The starting design is an 89-residue minibinder that lays its second strand alongside a strand of its target, a bacterial DUF2442 domain-containing protein. Nothing here has been measured: the structures are computed, and every statement about binding is inferred from them.

Target sequence: MLPRVSHILANDDYTIKITFSNNEKKVYDCTKILKIEIFNELQDINYFKQARVKDGTIVWPHEQDICPDTLYLDAKEI

Starting binder: GKVYVLEVRMPDKEAFRRGKRELRRYLRNYPDRVRLLASPDGGKNGEPRLYIITREEFRDLYEEIVRFAKERGFEIVAEREEEDYEEEQ

Predicted starting complex, target first:
């Protein structure tokens, strides 16, 4: 089973620094998903920064989320 | 590169949460071949959407995912082939 999200820091540049359950740290670049129709609400930086950890992944207040395996494999190592 | 996009509509938020859990469990066996994106407002109309995105080289897996969705009674609203958003220039 791939590592799960433990902690996040959402940055003003639409990136999220993620600490995973195995203590790996990666950066997920959300600029690529902002234009996907189901995620267009994230274009509001104040809304984007309300991201939270829930159930081992990242969730926004209106329950947009990304599968934790997708996050782990697409995020870039620091 | 290209991906196959399977767009699934859910009738309400409860079905959305349950369907998302089922899909995550099913797709856990293929984590490097598929992505799963979820939004309860679905863009237009405010209906929940799940996007299952499969790399083009895994056509057989994509067809299995389509069968899984149909067996579970998920409403498939679109099947598309698109440029992979992670590979934009």
């Amino acid at each position: 089973m791939l590592p799960r999200v433990s902690h996040i820091l959402a940055n003003d540049d639409y990136t999220i620094k993620i600490t995973f359950s195995n203590n790996e740290k990666k950066v997920y670049d959300c600029t690529k998903i902002l234009k996907i129709e189901i995620f267009n609400e994230l274009q509001d930086i104040n809304y984007f920064k309300q991201a939270r950890v829930k159930d081992g992944t990242i969730v926004w207040p209106h329950e947009q989320d990304i599968c934790p395996d997708t996050l782990y494999l697409d995020a870039k190592e620091i | 590169g290209k991906v196959y996009v399977l767009e699934v509509r859910m009738p309400d938020k409860e079905a959305f949460r349950r369907g998302k859990r089922e899909l995550r469990r099913y797709l856990r066996n293929y984590p490097d071949r598929v992505r799963l994106l979820a939004s309860p407002d679905g863009g237009k109309n405010g209906e929940p959407r799940l996007y299952i995105i499969t790399r083009e080289e895994f056509r057989d897996l994509y067809e299995e995912i389509v069968r899984f969705a149909k067996e579970r009674g998920f409403e498939i609203v679109a099947e598309r082939e698109e440029e992979d958003y992670e590979e934009e220039q």

Binder Leu36 and Ala38 form backbone hydrogen bonds with target Cys67 and Asp65. From the binder's first helix, Arg17 forms a salt bridge with target Glu63, while Lys20 and Arg24 pair with target Asp65. Binder Leu37, Arg49 and Tyr51 cover a hydrophobic patch made of target Ile36, Ile38, Phe39 and Ile66.

All changes are in the binder. Each mutant is built on and compared with the reference, the best design so far.

## Mutant 1

What does Arg28→Ser do in the first helix?

Prediction: The mutant is expected to bind better and becomes the reference. Binder Arg28 sits near target Arg4, another positive charge, whereas serine only grazes target Asp69. Relief of that repulsion is the likely benefit.

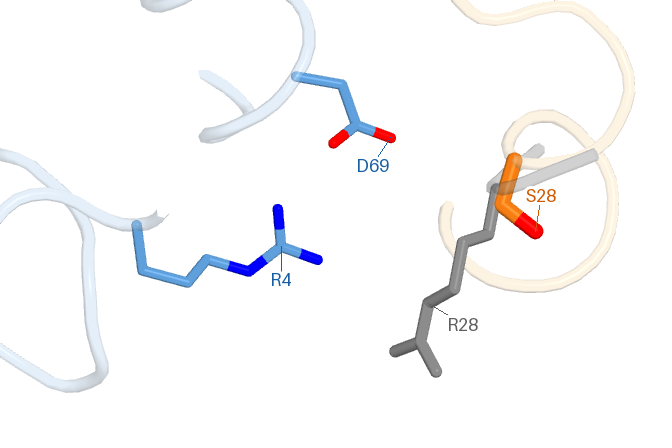
Arg28→Ser near target Arg4 and Asp69, with the old side chain gray, the new one orange and target residues blue. In every panel, a dashed line is a polar contact in that particular model; a bond that most other predictions lack is treated as absent in the text.

## Mutant 2

How does Leu37→Tyr + Arg49→Lys, on the second and third strands, fare?

Prediction: The pair is expected to help, and both changes are kept. Tyrosine retains leucine's contacts with target Phe39 and Ile66 and also reaches target Ile33, Ile36 and Thr70. Binder position 49 trades contact with target Ile38 for a salt bridge to target Glu37. Either the wider coverage or the charge pair could be responsible.

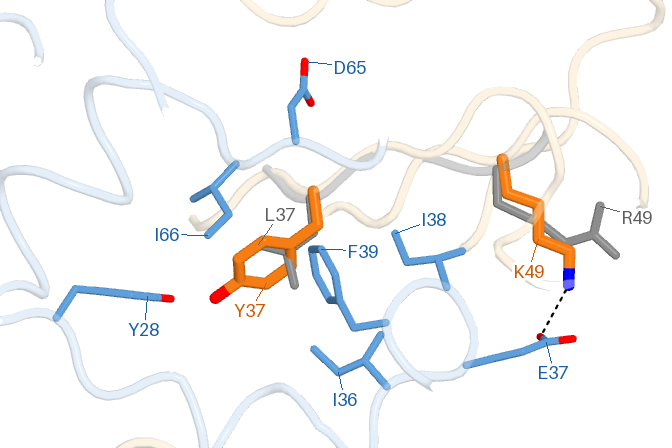
Leu37→Tyr + Arg49→Lys among target residues including Ile36, Glu37, Ile38, Phe39 and Ile66.

## Mutant 3

What follows from Arg35→Gln on the second strand?

Prediction: Binding is expected to worsen, so arginine stays. Glutamine still meets target Thr70 but, being neutral, cannot keep the salt bridge to target Asp74, which probably explains the loss.

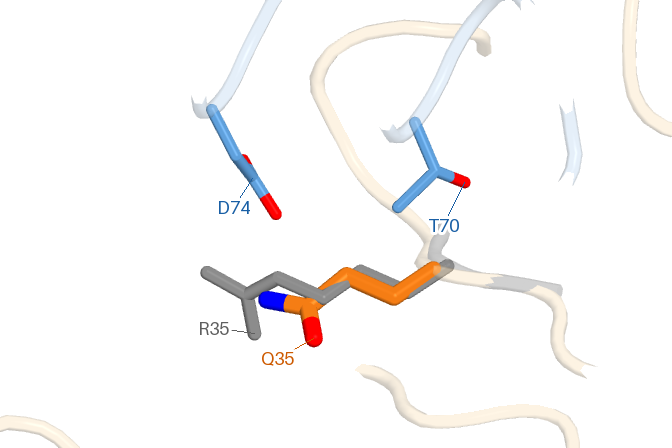
Arg35→Gln beside target Thr70 and Asp74.

## Mutant 4

What happens with Gly43→Asn, in the loop after the second strand?

Prediction: This change is expected to hurt and is dropped. Glycine skims target Ile38 and Glu41, and asparagine only brushes target Glu37. These faint contacts explain little, though the loop may need glycine's backbone freedom.

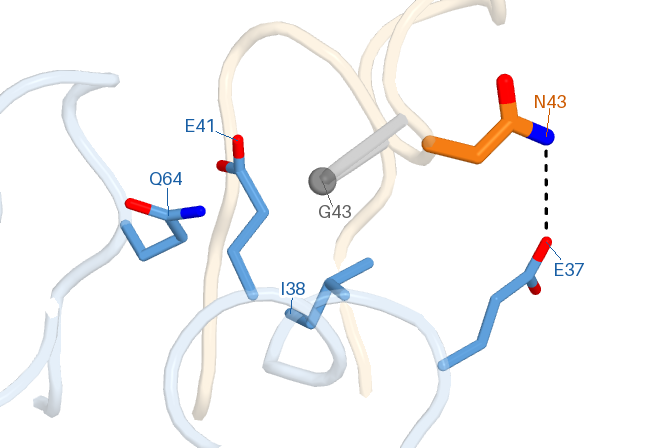
Gly43→Asn with target Glu37, Ile38, Glu41 and Gln64.

## Mutant 5

How does the loop before the second strand take Asp32→Trp?

Prediction: The mutant is predicted to bind worse, and the reference stands. Aspartate hardly reaches target Leu73, while tryptophan rests against it. The added hydrophobic contact does not explain the decline.

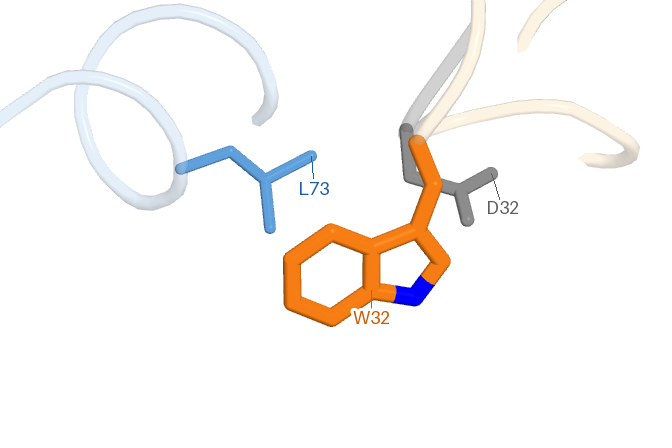
Asp32→Trp next to target Leu73.

## Mutant 6

What about Gly43→Val?

Prediction: Valine is expected to hurt, so glycine remains. The light touches on target Ile38 and Glu41 give way to no lasting contact, although binder Arg17 gains a salt bridge to target Glu63 and binder Ser39 meets target Gln64. With both a polar and a nonpolar replacement disfavored, a need for glycine's flexibility looks more plausible.

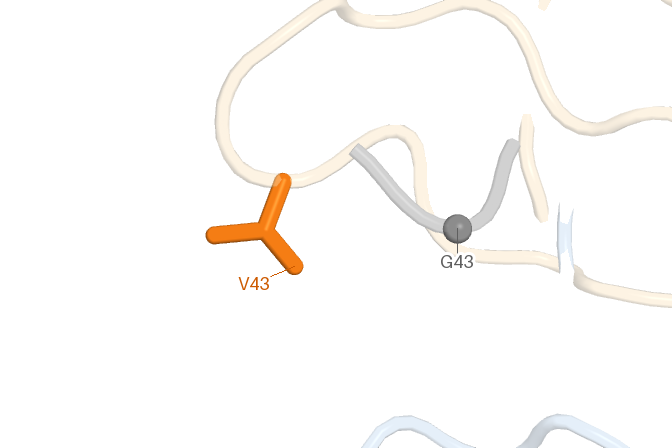
Gly43→Val, with the old binder laid onto the new pose and no target residue near enough to draw.

## Mutant 7

Where does Asp32→Leu lead?

Prediction: Far worse binding is expected, and the change is discarded. Like tryptophan, leucine settles against target Leu73, which aspartate scarcely meets. Aspartate may instead matter for the shape or solvation of its own loop, something these contacts cannot show.

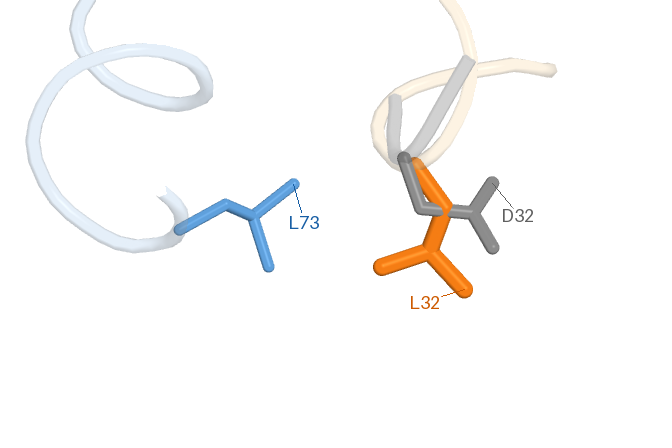
Asp32→Leu alongside target Leu73.

## Mutant 8

What is the effect of Ser39→Val on the second strand?

Prediction: This mutant is predicted to bind far worse, so serine is retained. Serine lies against target Ile38, but with valine the binder cannot be placed reliably. A branched, nonpolar side chain may fit poorly here, though there are no trustworthy new contacts to confirm it.

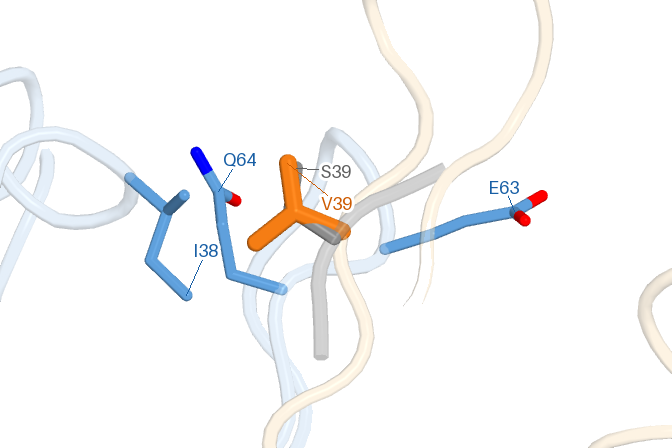
Ser39→Val with target Ile38, Glu63 and Gln64.

## Mutant 9

How does Tyr37→Ser + Lys49→Arg compare with the reference?

Prediction: Together they are expected to hurt greatly, and neither is kept. The reference has tyrosine across the target's hydrophobic patch and lysine paired with target Glu37, while the mutant's position on the target is uncertain. Since the starting design accommodates Arg49, losing the ring is the likelier cause, but this pair does not isolate it.

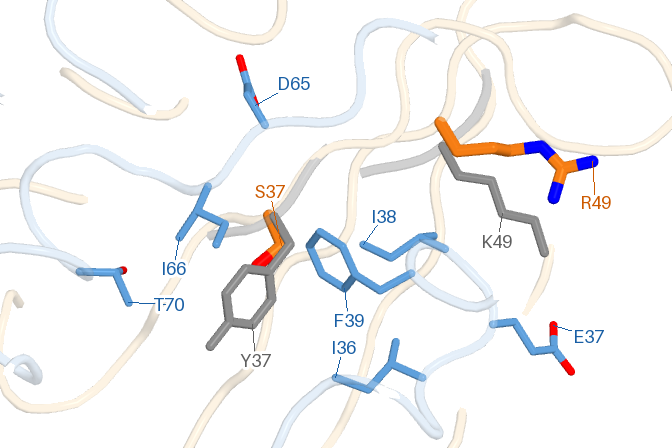
Tyr37→Ser + Lys49→Arg amid target residues including Ile36, Glu37, Phe39 and Ile66.

## Mutant 10

What does Leu36→Ala do to the pairing strand?

Prediction: Alanine is expected to help and joins the reference. It keeps the backbone hydrogen bonds to target Cys67 and Thr70, and still touches that cysteine. Elsewhere, binder Arg17 gains a salt bridge to target Glu63, and binder Pro40 meets target His62. The smaller side chain may let the binder seat itself more comfortably.

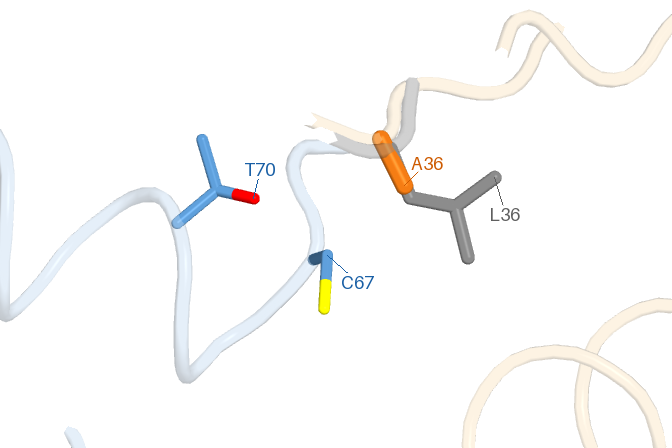
Leu36→Ala beside target Cys67 and Thr70.

## Mutant 11

What comes of Arg24→Tyr in the first helix?

Prediction: The mutant is predicted to bind far better and becomes the reference. Arginine forms a salt bridge with target Asp65 and touches target Cys67. Tyrosine hydrogen-bonds to that aspartate and lies across target Asp65, Cys67 and Pro68, apparently serving both the polar and nonpolar parts of the site. Binder Lys44 also engages target Glu41, and binder Asp41 no longer sits near that like charge.

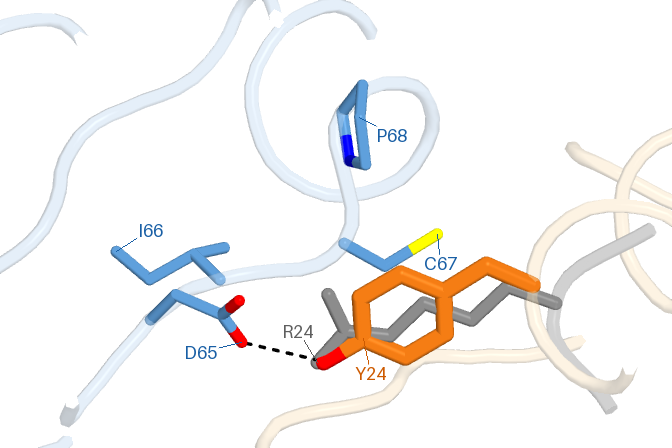
Arg24→Tyr with target Asp65, Ile66, Cys67 and Pro68.

## Mutant 12

How does Lys49→Ile fare on the third strand?

Prediction: Expected binding is about the same, and lysine stays. The salt bridge to target Glu37 is exchanged for hydrophobic contact with target Ile38, seemingly an even trade.

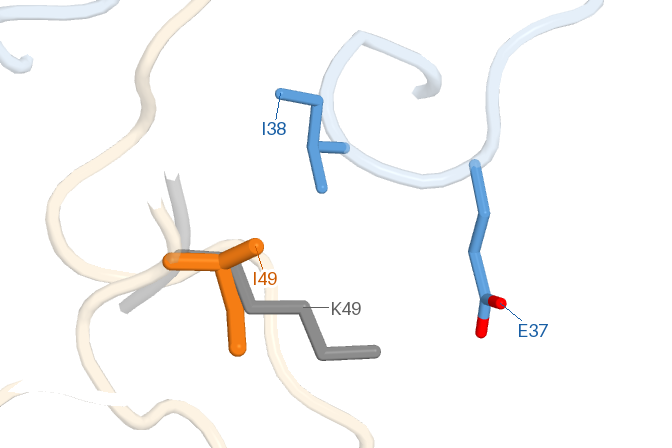
Lys49→Ile near target Glu37 and Ile38.

## Mutant 13

What about Tyr85→Ile, near the binder's C-terminus?

Prediction: The change is expected to make little difference and is not adopted. Tyrosine leans on target Lys32, whereas isoleucine only grazes it, which suggests that this contact contributes little.

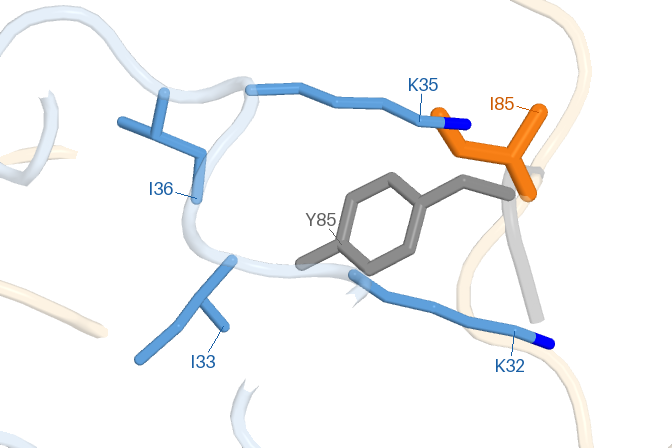
Tyr85→Ile with target Lys32, Ile33, Lys35 and Ile36.

## Mutant 14

What does Tyr24→Lys bring?

Prediction: It is expected to hurt badly, so tyrosine remains. Lysine makes a salt bridge to target Asp65 but gives up the ring's contacts with target Cys67 and Pro68. As with arginine, charge pairing seems to be worth less here than broad coverage.

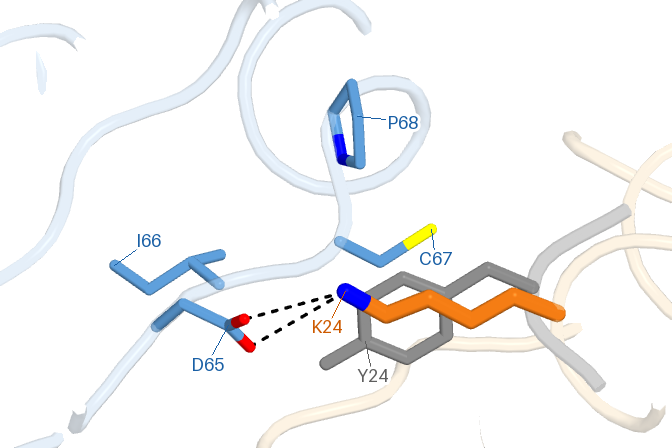
Tyr24→Lys beside target Asp65, Ile66, Cys67 and Pro68.

## Mutant 15

How does Ala38→Val + Asn45→Ala, in the second strand and the following loop, turn out?

Prediction: The mutant is predicted to bind worse, and both changes are dropped. Valine keeps the backbone hydrogen bond to target Asp65 and presses against that residue, while binder Lys20 and Tyr24 lose their packing there. Binder position 45 loses a faint touch on target Glu37. This mutant alone cannot assign the blame.

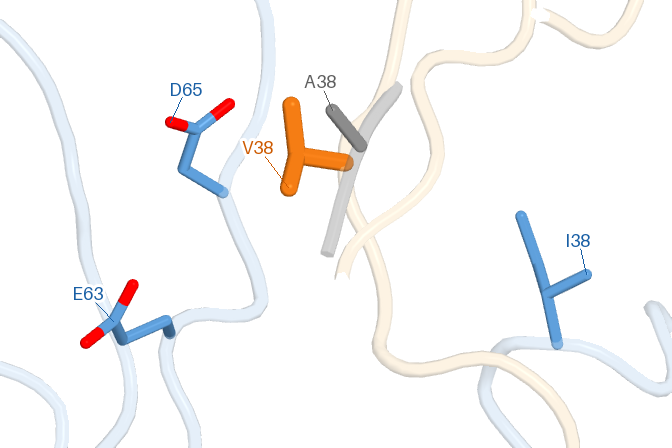
Ala38→Val with target Ile38, Glu63 and Asp65.

## Mutant 16

And what does Ala38→Val do by itself?

Prediction: Worse binding is again expected, so alanine stays. The backbone bond survives, but valine once more takes up contact with target Asp65 as binder Lys20 and Tyr24 lose packing against it. Valine is thus enough to cause a decline, probably by crowding its neighbors.

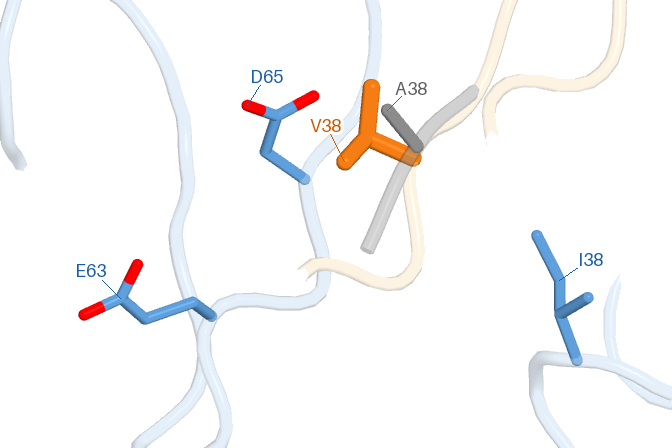
Ala38→Val alone, near target Ile38, Glu63 and Asp65.

## Mutant 17

What happens with Tyr24→Phe?

Prediction: The change is expected to hurt, and the reference holds. Without the hydroxyl, the hydrogen bond to target Asp65 disappears and the ring rests only on target Cys67. The hydroxyl plausibly also holds the ring in place over target Pro68.

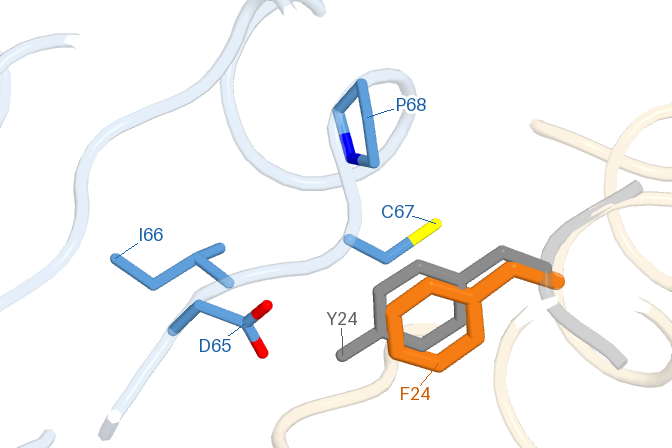
Tyr24→Phe with target Asp65, Ile66, Cys67 and Pro68.

## Mutant 18

How does Asp32→Leu fare now that the binder carries Ala36 and Tyr24?

Prediction: It is predicted to bind far worse here too and is discarded. Leucine again firms up the contact with target Leu73, while binder Tyr24 loses packing against target Asp65 and binder Lys44 lets go of target Glu41. A penalty in both backgrounds suggests that the cause lies at position 32 itself.

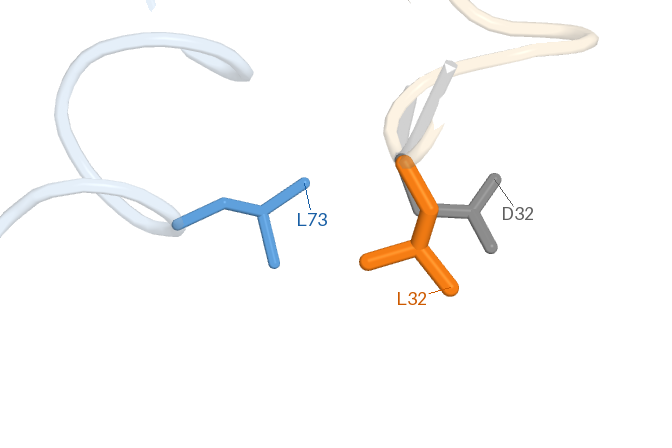
Asp32→Leu next to target Leu73.

## What the target wants

The best design is mutant 11, which carries Arg24→Tyr + Arg28→Ser + Leu36→Ala + Leu37→Tyr + Arg49→Lys. It is predicted to bind far better than the start, with a confidently modelled interface.

Final binder: GKVYVLEVRMPDKEAFRRGKRELYRYLSNYPDRVRAYASPDGGKNGEPKLYIITREEFRDLYEEIVRFAKERGFEIVAEREEEDYEEEQ

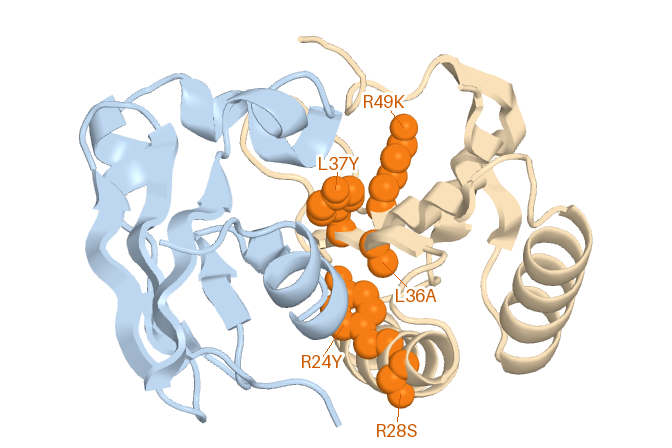
The whole final complex, with the target pale blue, the binder pale orange and side chains that differ from the start as orange spheres.

The predictions favor a binder strand that pairs with the backbone of target Asp65 and Cys67, using small residues: alanine at binder positions 36 and 38, and serine at 39. Among them, Tyr37 covers the target's hydrophobic patch, although its benefit appears only together with Lys49. On the helix, binder position 24 does best with tyrosine, which offers a ring for target Cys67 and Pro68 and a hydroxyl for target Asp65.

Around this core, binder Arg17, Lys20 and Arg35 meet target Glu63, Asp65 and Asp74 with positive charge, whereas position 28, near target Arg4, favors serine over arginine. Binder position 49 accepts lysine or isoleucine, and 85 tyrosine or isoleucine.

The predictions disfavor valine at binder positions 38 and 39, losing the charge at 35, and replacing Gly43. They also weigh against large hydrophobic residues in place of binder Asp32, even though these touch the target more closely.